Side-chain requirements of a minibinder against a Bacillales pyridoxal phosphate-dependent enzyme

The target is a pyridoxal phosphate-dependent enzyme from Bacillales, or possibly one domain of it. Its site comprises an N-terminal strand, the adjoining helical surface and a C-terminal stretch rich in acidic and aromatic residues. The starting 68-residue minibinder pairs its first strand with the target's and lays a helix along the C-terminal stretch.

Target sequence: MERYITRGIANYLPAMLQQQLWKLVAQRENEQFKELEEIDYFHIFQFNMHNSQLYIKHKQERPEYVKIHKANYSKAININKVYIIREDDVDLSYYVMLLPEEY

Starting binder: EEEEEEETITLTVLDLDPDRPRAVVATIVPFGDGEAELVEVDPPDELSPQTQRVIERLLERRRRRRRR

All structures and changes in binding are computed, and none is confirmed by experiment. Each candidate carries edits to the baseline, the best binder so far.

1. Glutamate 40 to glutamine and arginine 65 to tyrosine alter a salt bridge to target Arg7 and a contact with target Tyr103, respectively. In the model, the pair seems highly unfavorable to binding and is dropped. Neither new residue holds a contact. Losing the charge opposite Arg7 is a plausible cost, though not an isolated one.

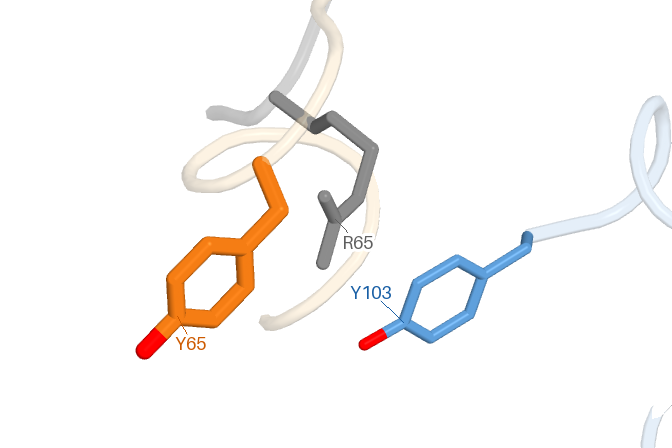
Arginine 65 to tyrosine, with the old side chain gray, the new one orange and target Tyr103 blue. Dashes in these pictures mark polar contacts in a single prediction; the text follows the consensus of the predictions, so the two can differ.

2. Valine 13 to leucine changes a strand residue lying against target Ile5, Arg7 and Ala10; arginine 66 to valine replaces a hydrogen-bond donor to the backbone of target Glu101. The binder is now predicted to bind far less readily, and the baseline stands. No reliable placement emerges, perhaps because leucine fits the paired strands poorly or the helix loses an anchor.

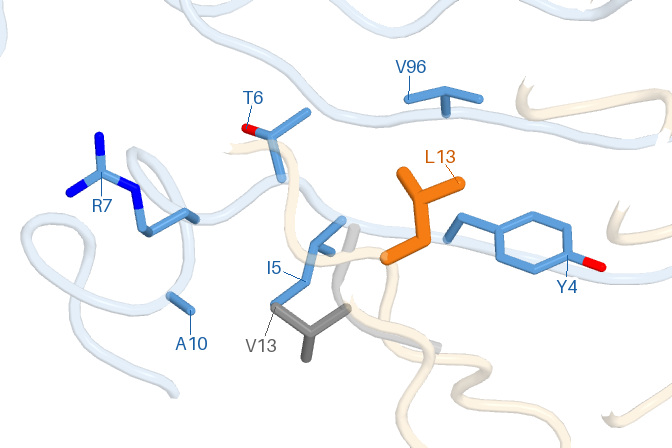
Valine 13 to leucine beside target Ile5, Arg7 and Ala10.

3. Leucine 14 to lysine accompanies leucine 16 to isoleucine. Binder Leu14 rests on target Tyr4 and shares backbone hydrogen bonds with Ile5 and Arg7, while loop residue Leu16 grazes target Thr6 and Glu102. Computation predicts much weaker binding, and both edits are discarded. The complex is uncertain, but a charge beside Tyr4 may be hard to accommodate.

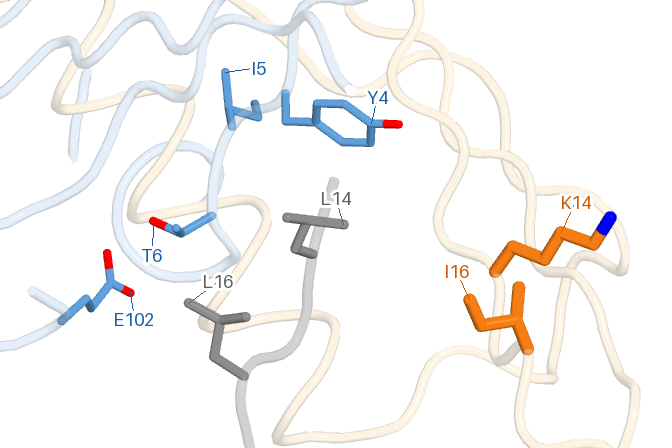
Leucine 14 to lysine and leucine 16 to isoleucine, overlaid on the earlier pose, with target Tyr4, Ile5, Thr6 and Glu102.

4. Isoleucine 28 to asparagine and arginine 65 to tyrosine replace residues touching target Gln19 and Tyr103, respectively. The predicted advantage lies heavily with the baseline. The tyrosine still meets Tyr103, but the asparagine makes no lasting contact and binder Thr51 leaves target Tyr4. Lost hydrophobic packing on the second strand may contribute.

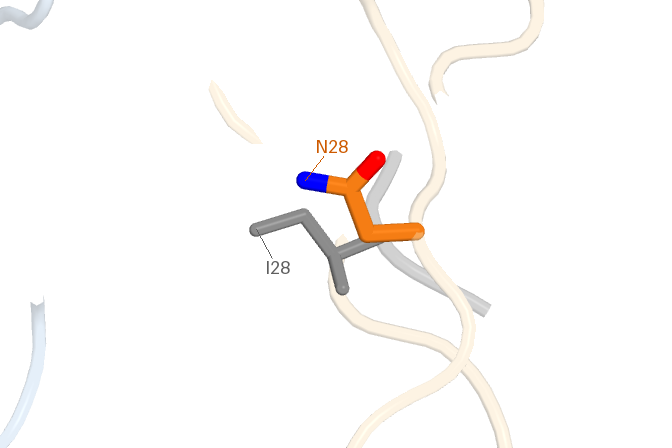
Isoleucine 28 to asparagine, with the old binder overlaid on the new pose.

5. Leucine 11 to valine and valine 13 to isoleucine reshape the first strand, where position 11 touches target Arg3 and Ile5, and position 13 target Ile5, Arg7 and Ala10. The candidate is computed to be better and becomes the baseline. Those contacts persist, binder Val11 adds target Trp22, and binder Ile9 reaches target Gln19 and Trp22. Both new residues are beta-branched, which suits a strand and may let it settle more closely.

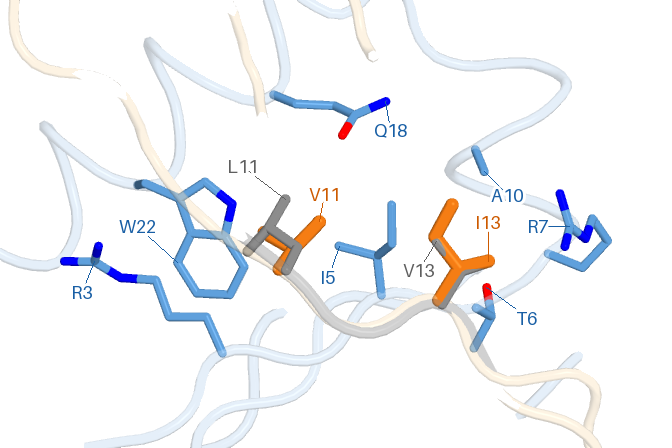
Leucine 11 to valine and valine 13 to isoleucine among target Arg3, Ile5, Arg7, Ala10 and Trp22.

6. Isoleucine 28 to methionine changes a contact with target Gln18 and Gln19, and leucine 38 to phenylalanine one with target Ala10. As modelled, the pair seems to hurt binding and is set aside. Phenylalanine adds target Ile5, but methionine only skims the surface, binder Val11 loses target Trp22, and binder Asp15 loses its salt bridge to target Arg7. Added bulk may displace the sheet.

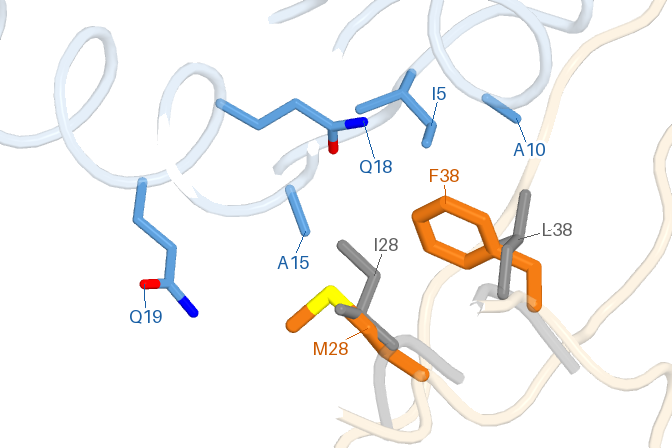
Isoleucine 28 to methionine and leucine 38 to phenylalanine near target Ile5, Ala10 and Gln19, with the old binder overlaid on the new pose.

7. Valine 11 to leucine restores the original residue where valine touches target Arg3, Ile5 and Trp22; arginine 65 to isoleucine replaces a hydrogen-bond donor to target Tyr103. The combination appears unfavorable to predicted binding and is not kept. Packing against Tyr103 survives, but that hydrogen bond, the Trp22 contact and binder Asp15's salt bridge disappear. This is consistent with a preference for valine at 11, without isolating it.

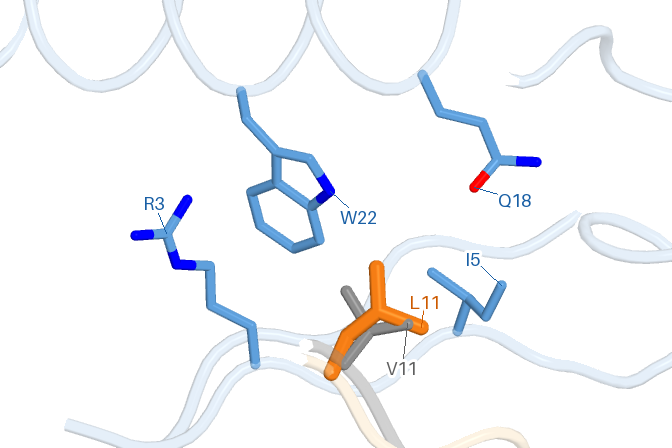
Valine 11 to leucine beside target Arg3, Ile5 and Trp22.

8. Alanine 36 to valine enlarges a third-strand residue facing target Ala15 and Met16; glutamine 52 to arginine changes a helix residue without stable target contact. The binder is now expected to bind more readily, and both edits carry forward. Valine adds target Gln19, while the arginine stays unengaged. Fuller packing against the target helix is the likelier explanation, although the edits are not tested separately.

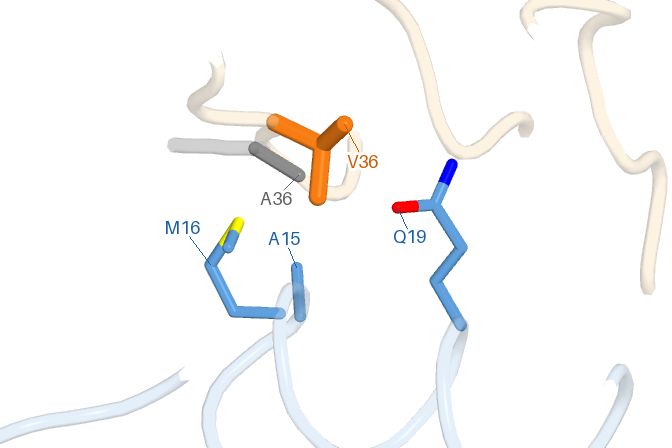
Alanine 36 to valine against target Ala15, Met16 and Gln19.

9. Leucine 38 to valine shortens a residue touching target Ala10; arginine 62 to alanine truncates one that bonds to the backbone of target Glu102 and leans on Tyr103. Binding is predicted to weaken greatly, so the baseline stays. Both replacements lose contact, and binder Arg66 releases target Glu101. The shorter side chains probably cannot span the gap.

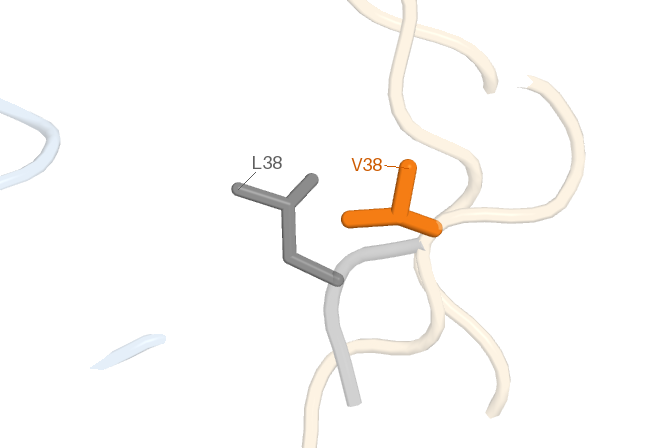
Leucine 38 to valine, with the old binder overlaid on the new pose.

10. Threonine 12 to glutamine and valine 54 to methionine change two neighbors of target Tyr4. The threonine also pairs with the backbone of target Arg3 and Ile5, and the valine touches target Leu92 and Tyr94. Prediction gives the baseline a large advantage. Glutamine gains a hydrogen bond to target Glu2 and methionine trades Leu92 for target Val96, but binder Val36 and Arg66 lose target Gln19 and Glu101, respectively. Longer side chains may crowd Tyr4 and shift the binder.

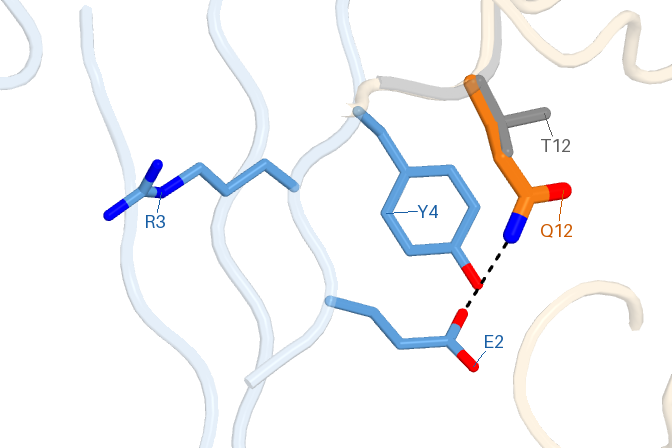
Threonine 12 to glutamine beside target Glu2, Arg3 and Tyr4.

11. Valine 25 to leucine, on the second strand, and arginine 68 to glutamine, at the C-terminus, alter residues with no persistent target partner. Computed binding is equivalent, and the baseline is retained. Neither replacement engages the target, which probably explains the indifference.

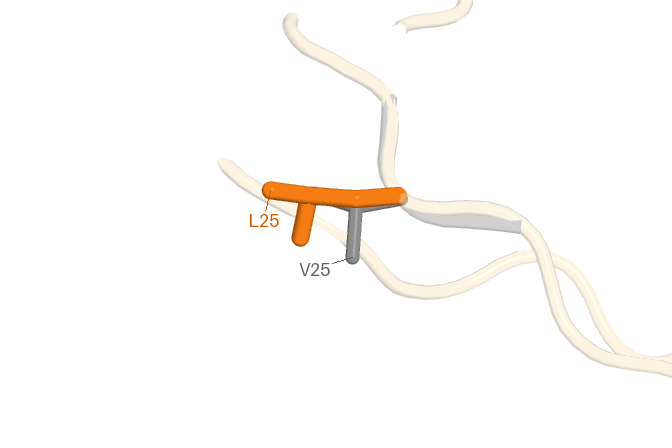
Valine 25 to leucine, with no target residue near enough to draw.

12. Glutamate 3 to phenylalanine changes an unengaged loop residue, and glutamate 35 to arginine a strand residue that brushes target Met16. The pair seems to help modelled binding and enters the baseline. Neither new residue holds the target; binder Arg57 gains target Tyr94 and binder Ile28 loses target Gln19. These contacts do not explain the gain, though reduced negative charge might suit the site's acidic part.

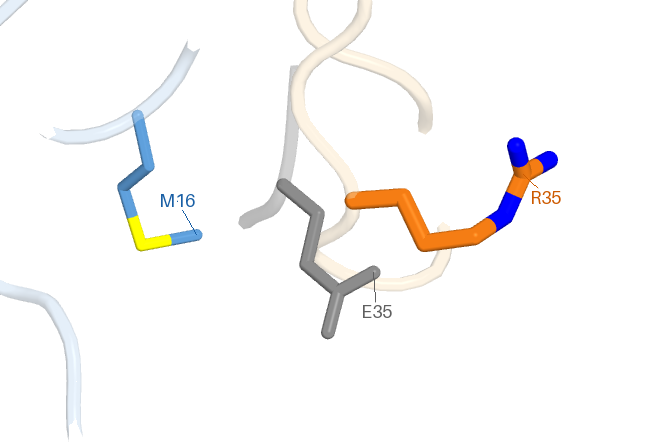
Glutamate 35 to arginine near target Met16.

13. Isoleucine 28 to leucine and glutamine 50 to arginine replace residues touching target Gln18 and Leu92, respectively. They seem inconsequential for predicted binding and are not adopted. Leucine adds target Ala15 and Gln19; arginine adds a salt bridge to target Glu2 and a hydrogen bond to the backbone of target Ser93. Binder Thr51 loses target Tyr4, possibly offsetting these gains.

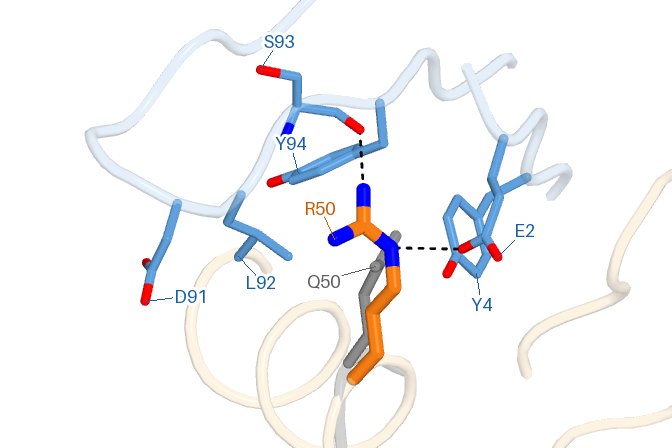
Glutamine 50 to arginine among target Glu2, Leu92, Ser93 and Tyr94.

14. Valine 24 to threonine, at the fringe of target Arg7, joins glutamine 50 to arginine, over target Leu92. The binder is expected to bind about as before, leaving the baseline unchanged. Threonine remains marginal, and the gains and loss around the arginine recur, suggesting that its extra polar bonds bring little net benefit.

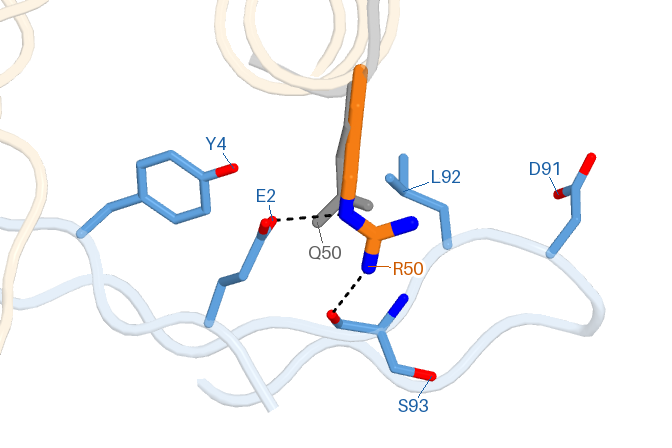
Glutamine 50 to arginine beside target Glu2, Tyr4, Leu92 and Ser93.

15. Leucine 14 to phenylalanine enlarges a residue against target Tyr4; arginine 53 to tyrosine replaces one that covers target Leu92 and grips Asp91 by a salt bridge and a hydrogen bond. Computation predicts sharply weaker binding, and neither edit is kept. No dependable complex results, so crowding at the strand and lost charge pairing remain conjectures.

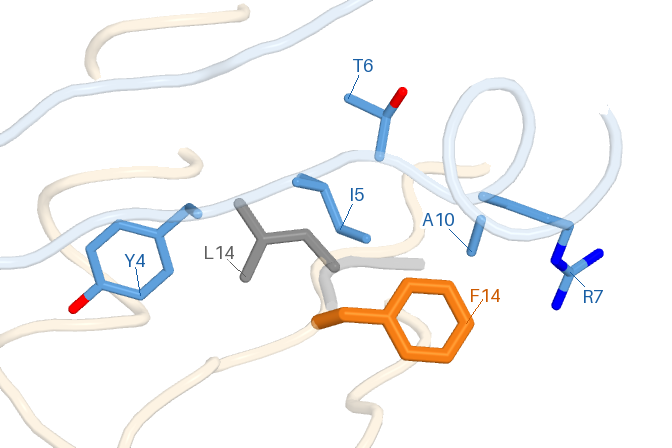
Leucine 14 to phenylalanine near target Tyr4, Ile5 and Arg7.

16. Leucine 38 to proline alters a contact with target Ile5 and Ala10, and glutamine 50 to valine one with target Leu92. The computed comparison favors the baseline by a wide margin. Valine keeps Leu92, but proline disengages, and binder Ile9 and Val11 lose target Trp22. Lacking an amide hydrogen, proline may distort the sheet.

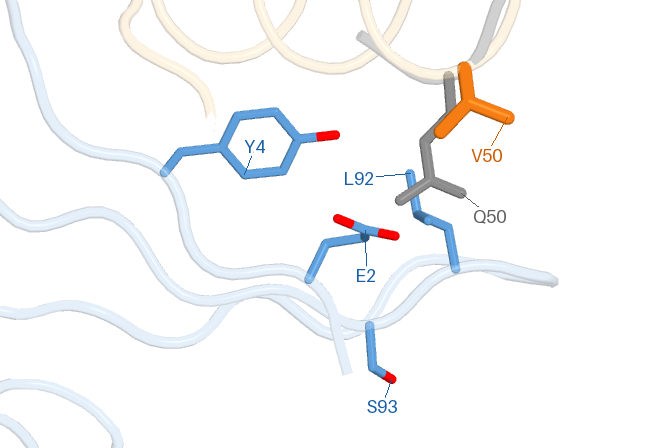
Glutamine 50 to valine beside target Glu2, Tyr4, Leu92 and Ser93.

17. Leucine 14 to tyrosine changes the residue against target Tyr4, and glutamate 40 to aspartate shortens a salt-bridge partner of target Arg7. The candidate is predicted to be far worse and is discarded. Its position on the target is unresolved; the ring may be too large, or the acid too short.

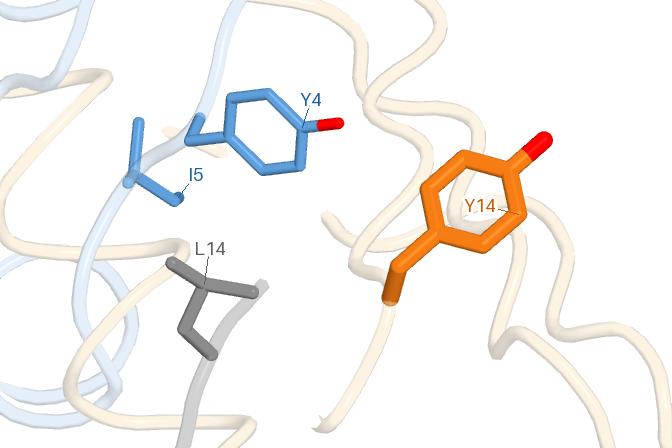
Leucine 14 to tyrosine, overlaid on the earlier pose, with target Tyr4 and Ile5.

18. Glutamate 6 to tyrosine changes a loop residue without lasting contact, and isoleucine 28 to serine a residue resting on target Gln18. The pair seems to hurt predicted binding and is left out. Serine hydrogen-bonds to target Gln19, but binder Ile9, Val11 and Val36 lose target Arg3, Trp22 and Gln19, respectively. A polar bond may be poor compensation for that packing.

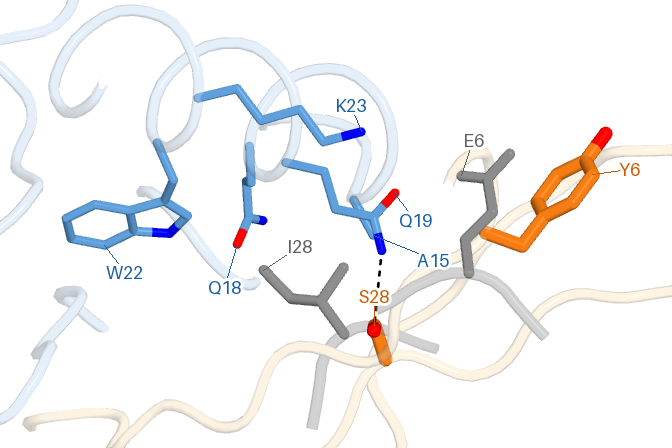
Isoleucine 28 to serine and glutamate 6 to tyrosine, with target Gln18, Gln19, Trp22 and Lys23.

The best design is candidate 12, which also carries the edits of candidates 5 and 8. It is predicted to bind far better than the starting binder, through a confidently modelled interface.

Final binder: EEFEEEETITVTILDLDPDRPRAVVATIVPFGDGRVELVEVDPPDELSPQTRRVIERLLERRRRRRRR

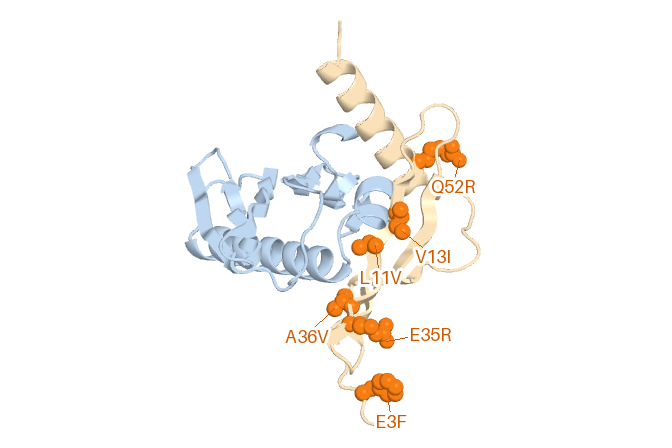
The final complex, with the target pale blue, the binder pale orange and side chains that differ from the start as orange spheres.

The predictions favor a first strand that pairs with the target backbone through binder Thr12 and Leu14, with beta-branched Ile9, Val11 and Ile13 together covering target Ile5, Ala10 and Trp22. Elsewhere on the binder's sheet they favor aliphatic residues: isoleucine or leucine at 28, valine at 36 and leucine at 38. Binder Asp15 and Glu40 supply acids for target Arg7. On the helix, binder Val54 and Leu58 pack against target Tyr4, Tyr94 and Val96; arginines 53, 57 and 61 meet target Glu87, Asp89 and Asp91; and arginines 62, 65 and 66 hold the target's C-terminus.

Because the edits come in pairs, preferences at single positions remain inferences. The predictions most consistently disfavor lysine or aromatic residues at binder position 14, small polar residues at 28, and replacement of Leu38 or the contacting helix arginines. They also give little reason to add a polar bond at the expense of existing packing.